Target, bacterial thioredoxin: MANNNVVSLGDDTFKQEVLEATGPILVDFWAPWCGPCKMLGPVVEELAGDYQGKAKICKLNVDESSKTAGEFGVMSIPTMVVFKDGKEVNRLVGFMPKANIAKVLDQIL

Starting antibody Fv: VH: QVQLVQSGAEVKKPGASVKVSCKAFGYTFTSLAIHWVRQAPGQGLEWVGWIAPGRGTTNYAQKFQGRVTMTRDTSISTAYMELSRLRSDDTAVYYCARLGYGKYLRASLDYWGQGTMVTVSS VL: DIQMTQSPSSVSASVGDRVTIACRASQSVVSNLNWYQQRPGKAPQLLIYAASYLQSGVPSRFSGSGSGTDFTLTINSLQPEDFATYYCQQLQDTPVTFGGGTKLEIK

Residues were numbered sequentially along each chain, without an antibody numbering scheme. All structures, and all judgments of whether a mutation helped, hurt or preserved binding, were computed rather than measured.

The site spanned a target helix running through Ser66 to Phe72, the loop after it from Gly73 to Ser76, and nearby residues including Leu19, Trp33, Val62, Arg91 and Val93. In the starting model, CDR-H1 and CDR-H2 met the end of the helix, while CDR-H3 reached across to target Trp33. Target Met75 lay between CDR-H3 and CDR-L3, against VH Leu99 and Ala107 and VL Leu91, Thr94 and Val96. Each mutant was built on, and compared with, the best design at that point, called the working design.

## Mutant 1: VH G54F

VH G54F was predicted to be strongly favorable for binding thioredoxin. Gly54, in CDR-H2, had no side chain and no consistent contact, whereas phenylalanine lay against target Glu71 and Phe72 at the end of the helix. Neighboring VH Arg55 also gained a hydrogen bond to the backbone of target Gly86. Covering more of the helix surface probably contributed to the gain. This mutant became the working design.

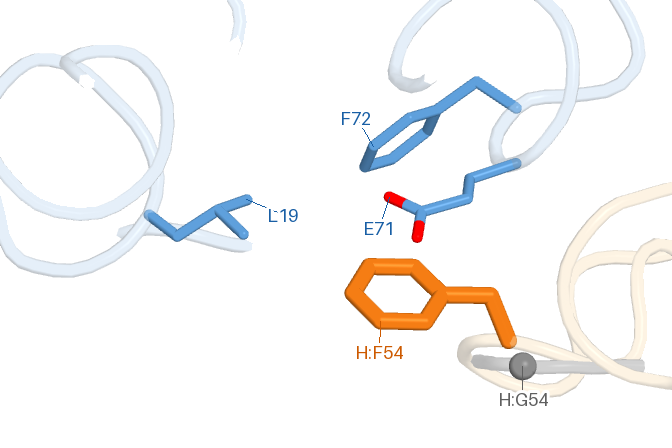
VH G54F with target Leu19, Glu71 and Phe72; close-ups show the old side chain in gray, the new one in orange and target residues in blue. Here and below, any dashes link polar atoms that lie close in one sampled model; the text goes by what most predictions agree on, which may be fewer bonds.

## Mutant 2: VH L99Y

Our model estimated that VH L99Y greatly diminished binding. Leu99, in CDR-H3, had rested on target Gly73 and Met75, but the tyrosine mutant could not be placed reliably. A longer, rigid side chain with a polar tip may not have fitted beside the methionine. Leucine was retained.

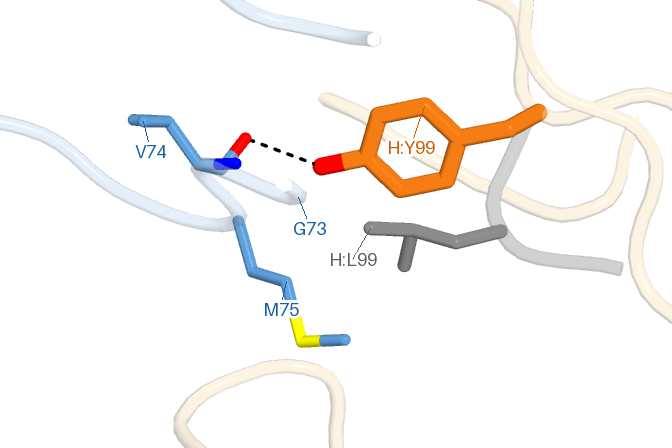
VH L99Y with target Gly73, Val74 and Met75.

## Mutant 3: VH T57N

Per the model, VH T57N probably left recognition of the target intact. Thr57, in CDR-H2, had only grazed Glu88 on a target strand, and asparagine formed a hydrogen bond to it. Polar groups give up bonds to water when they pair, which could explain the lack of a net benefit. The mutation was not kept.

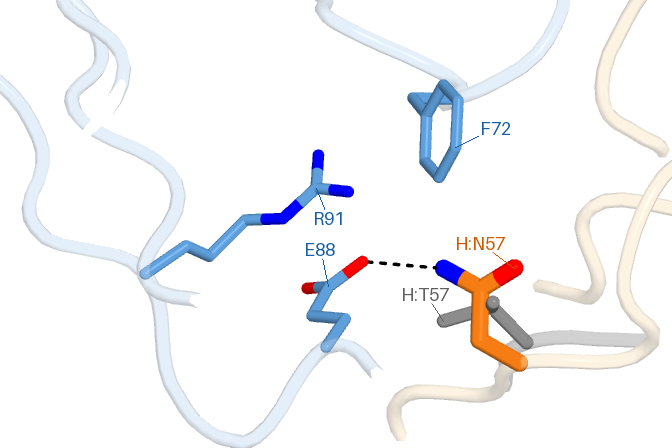
VH T57N with target Phe72, Glu88 and Arg91.

## Mutant 4: VH A107F

The computed outcome of VH A107F for engagement of the target was a large loss. The methyl group of Ala107, in CDR-H3, had sat against target Met75. With phenylalanine the model found no dependable binding arrangement, suggesting that the space was too tight for a ring. Alanine stayed.

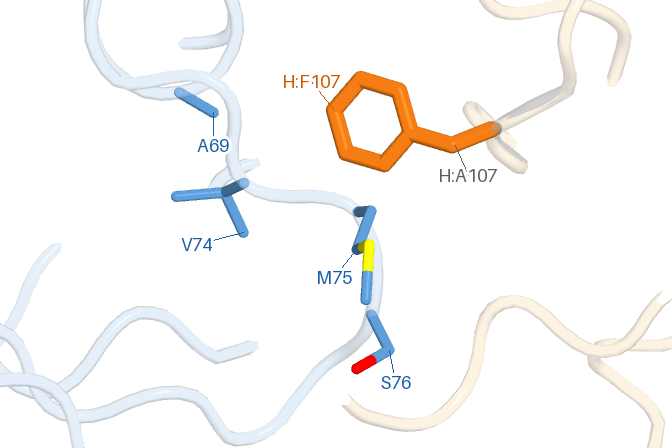
VH A107F laid onto the earlier design's pose, with target Ala69, Val74, Met75 and Ser76.

## Mutant 5: VL T94L

Our model suggested that VL T94L severely hindered recognition of the target. Thr94 had touched target Met75 from CDR-L3, and the leucine mutant gave no trustworthy complex. Leucine is usually a good chemical partner for methionine, so its greater size or different branching was the likelier problem. Threonine was retained.

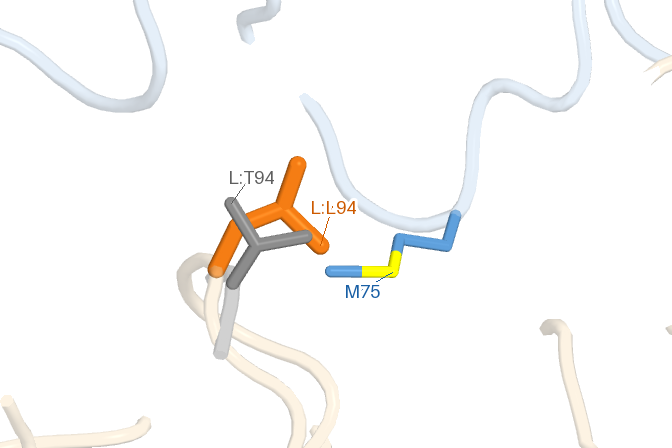
VL T94L laid onto the earlier design's pose, with target Met75.

## Mutant 6: VH F54N

VH F54N was predicted to be strongly unfavorable for binding thioredoxin. Where phenylalanine had covered target Glu71 and Phe72, the shorter, polar asparagine only brushed Glu71. Like glycine, it appeared to offer too little surface to the helix. The working design kept Phe54.

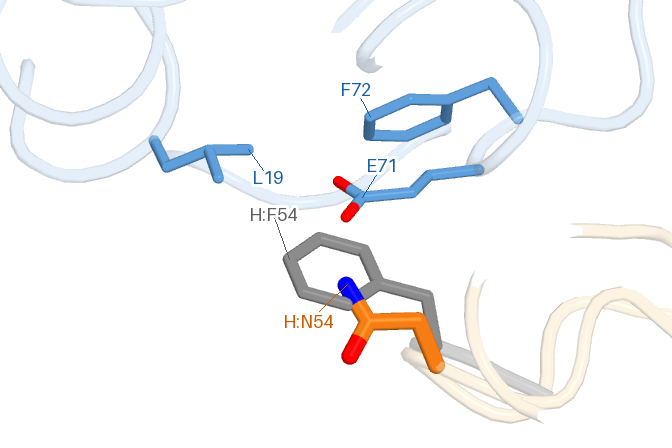
VH F54N with target Leu19, Glu71 and Phe72.

## Mutant 7: VH A52T

Our model estimated that VH A52T boosted binding. Ala52, in CDR-H2, had made only glancing contact with target Glu71, Phe72 and Gly73, while threonine settled against Phe72. The slightly larger, branched side chain probably filled a gap beside the aromatic ring. The mutation joined G54F in the working design.

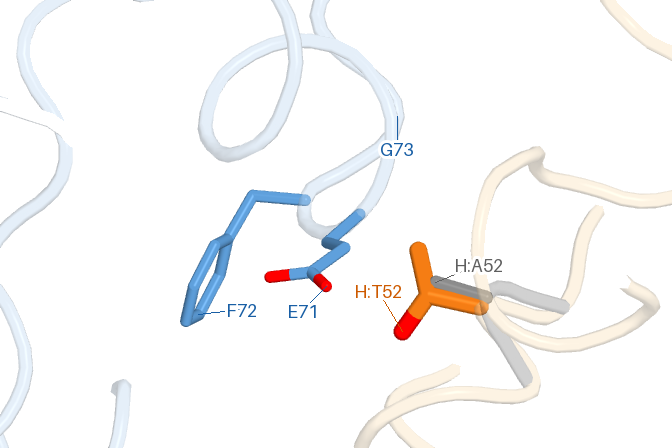
VH A52T with target Glu71, Phe72 and Gly73.

## Mutant 8: VH F54K

Per the model, VH F54K probably preserved recognition of the target. Lysine lost the packing against target Phe72 but still lay along Glu71, where its long hydrocarbon stem and positive charge could both suit the glutamate. Taken with glycine and asparagine, this suggested that the position needed enough reach to contact the helix firmly, with or without a ring. Phe54 remained.

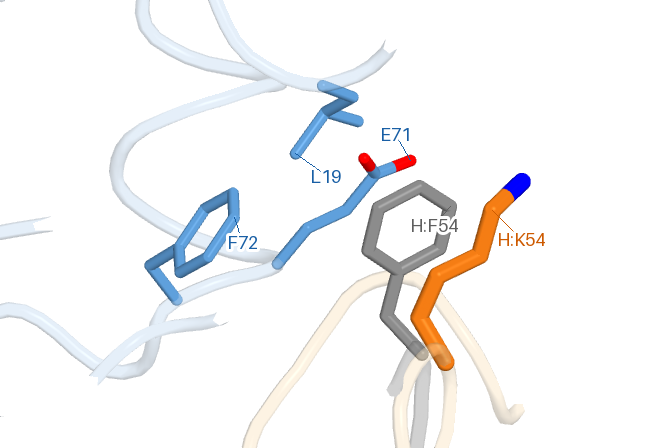
VH F54K with target Leu19, Glu71 and Phe72.

## Mutant 9: VL Q92Y

The computed outcome of VL Q92Y for engagement of the target was essentially no change. The backbone hydrogen bond between this CDR-L3 residue and target Ser76 persisted, and tyrosine added packing against target Val93. The contacts did not explain why that addition brought no benefit. Glutamine was retained.

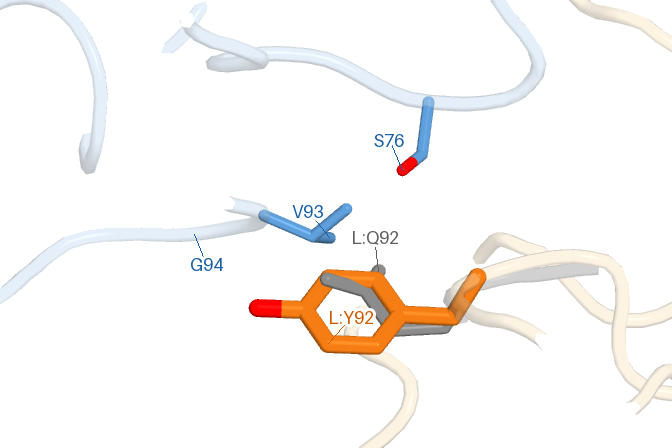
VL Q92Y with target Ser76, Val93 and Gly94.

## Mutant 10: VH L105Y

Our model suggested that VH L105Y did not appreciably affect recognition of the target. Leu105, in CDR-H3, had lain against target Val62 and Ser66. Tyrosine kept those contacts, reached Ala69 and hydrogen-bonded to the target backbone at Ser66 and Gly70. VH Tyr104 also regained the packing against target Trp33 seen in the starting model. The cost of stripping water from the new hydroxyl may have offset these additions, and the mutation was not kept.

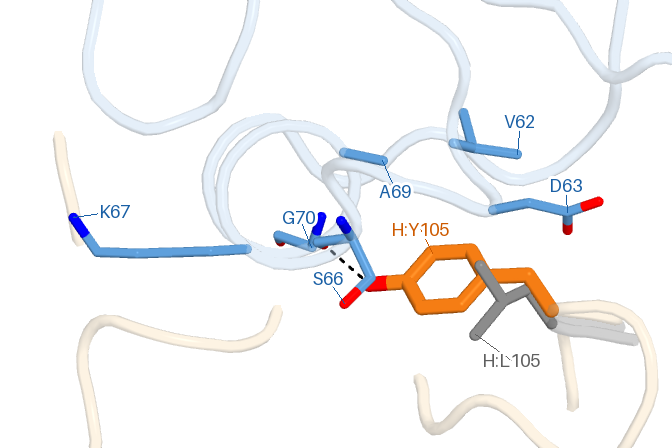
VH L105Y with target Val62, Asp63, Ser66, Lys67, Ala69 and Gly70.

## Mutant 11: VH L105F

VH L105F was predicted to be favorable for binding thioredoxin. Like tyrosine, phenylalanine added target Ala69 to leucine's contacts with Val62 and Ser66, and VH Tyr104 again closed onto target Trp33. VH Tyr101 lost a hydrogen bond that it had made to the Ala69 backbone in the working design. The comparison with tyrosine suggested that this patch rewarded a broad nonpolar ring when there was no hydroxyl to accommodate. L105F was carried forward.

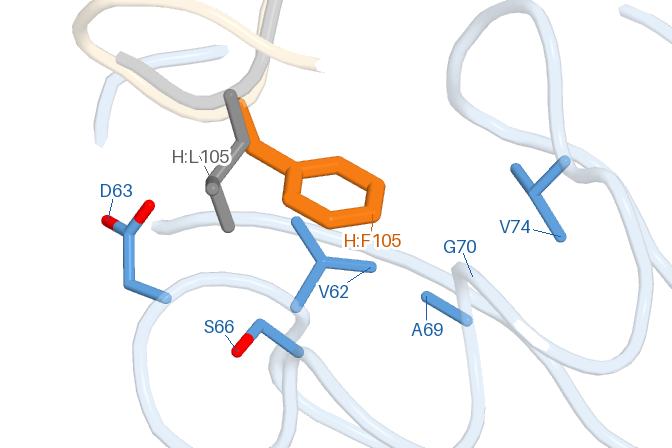
VH L105F with target Val62, Asp63, Ser66, Ala69, Gly70 and Val74.

## Mutant 12: VL Q92M

Our model estimated that VL Q92M left binding about the same. Methionine preserved the backbone hydrogen bond with target Ser76, as tyrosine had. The similar results for an amide, a ring and a flexible nonpolar chain implied that this position worked mainly through its backbone. Glutamine stayed.

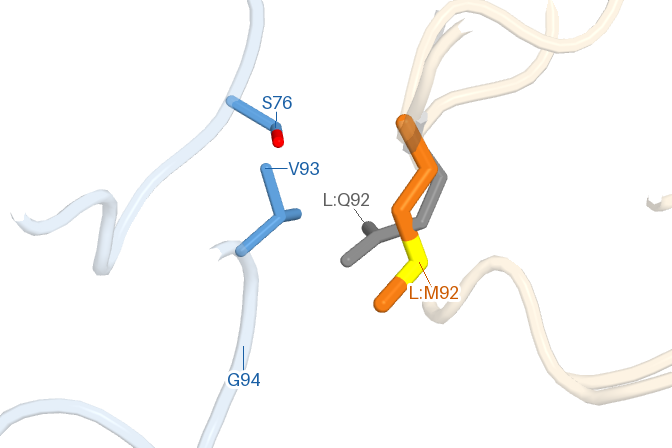
VL Q92M with target Ser76, Val93 and Gly94.

## Mutant 13: VH L99W

Per the model, VH L99W probably impaired recognition of the target severely. Leucine's fit against target Gly73 and Met75 gave way to a complex too uncertain to interpret. Tryptophan is bulkier still than tyrosine, so both results pointed to limited room at this position. Leu99 was retained.

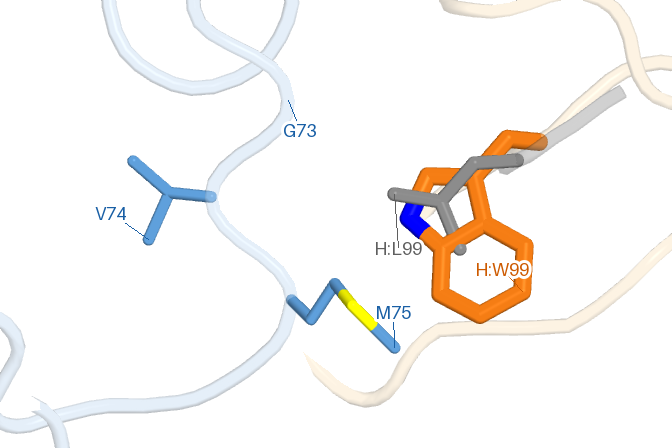
VH L99W with target Gly73, Val74 and Met75.

## Mutant 14: VH A107Y

The computed outcome of VH A107Y for engagement of the target was a large loss. Alanine had fitted against target Met75, but with tyrosine, as with phenylalanine, the antibody could not be positioned convincingly. Since the rings fared alike with and without a hydroxyl, bulk was the likely cause. Ala107 remained.

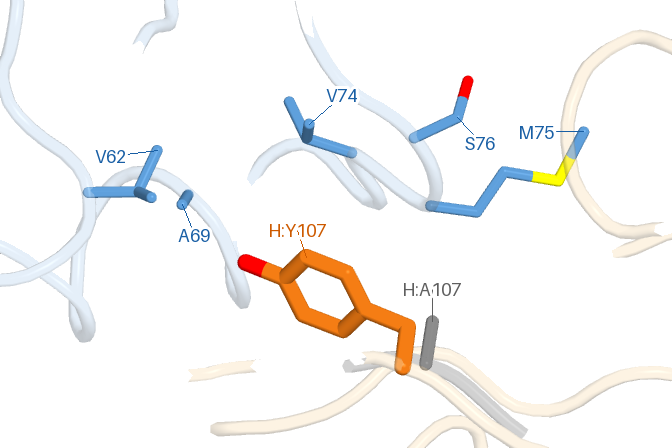
VH A107Y with target Val62, Ala69, Val74, Met75 and Ser76.

## Mutant 15: VH Y104F

Our model suggested that VH Y104F made little difference to recognition of the target. Both residues placed a CDR-H3 ring against target Trp33, so the hydroxyl appeared dispensable for this aromatic contact. The working design kept tyrosine.

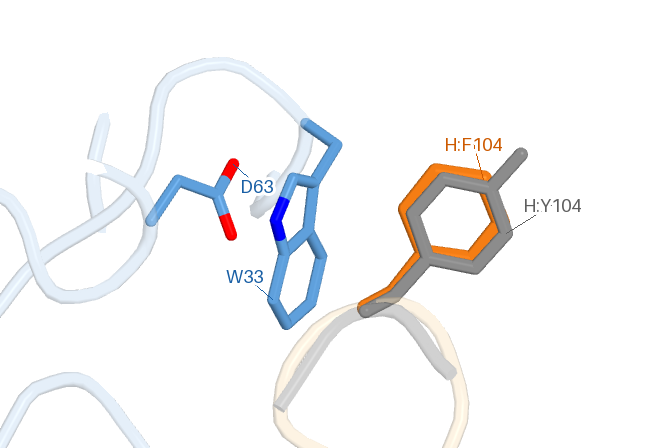
VH Y104F with target Trp33 and Asp63.

## Mutant 16: VH R106I

VH R106I was predicted to be unfavorable for binding thioredoxin. Arg106, in CDR-H3, had lain against target Trp33, which isoleucine scarcely reached. Arginine is long, and its flat, positively charged tip can stack on an aromatic ring. The shorter, branched isoleucine probably could not replace that contact despite being more hydrophobic. Arginine was retained.

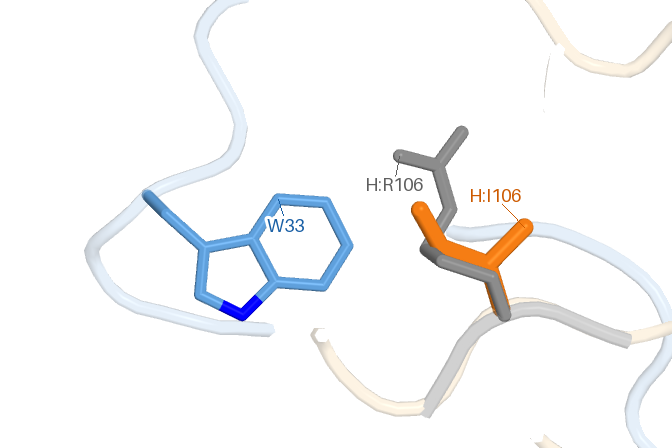
VH R106I with target Trp33.

## The resulting design

The best design of the series carried VH A52T, G54F and L105F, with VL unchanged. It was predicted to bind far better than the starting design, and its interface was modelled with confidence.

Its sequence: VH: QVQLVQSGAEVKKPGASVKVSCKAFGYTFTSLAIHWVRQAPGQGLEWVGWITPFRGTTNYAQKFQGRVTMTRDTSISTAYMELSRLRSDDTAVYYCARLGYGKYFRASLDYWGQGTMVTVSS VL: DIQMTQSPSSVSASVGDRVTIACRASQSVVSNLNWYQQRPGKAPQLLIYAASYLQSGVPSRFSGSGSGTDFTLTINSLQPEDFATYYCQQLQDTPVTFGGGTKLEIK

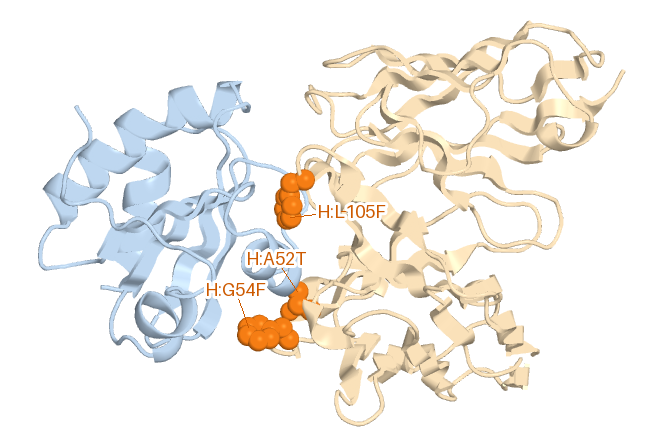
The whole final complex, with the target in pale blue, the antibody in pale orange and the side chains that differ from the start as orange spheres.

## What the predictions favored

Around target Met75, the predictions favored keeping the compact set of VH Leu99 and Ala107 and VL Leu91, Thr94 and Val96, although Leu91 and Val96 were never varied. At the end of the helix, target Glu71 and Phe72 were best served by a small branched threonine at VH 52 and a long side chain at VH 54, either phenylalanine or lysine. The patch formed by target Val62, Ser66 and Ala69 preferred phenylalanine at VH 105. Target Trp33 accepted either tyrosine or phenylalanine at VH 104 and preferred arginine at VH 106. VL 92 held its backbone hydrogen bond with every side chain tried.

The changes to avoid, by these predictions, were rings at VH 99 or 107, leucine at VL 94, and short side chains at VH 54 or 106. Extra hydrogen bonds from VH 57 or 105 brought no net gain. The predictions favored closer nonpolar packing along the target helix, with no added bulk around Met75.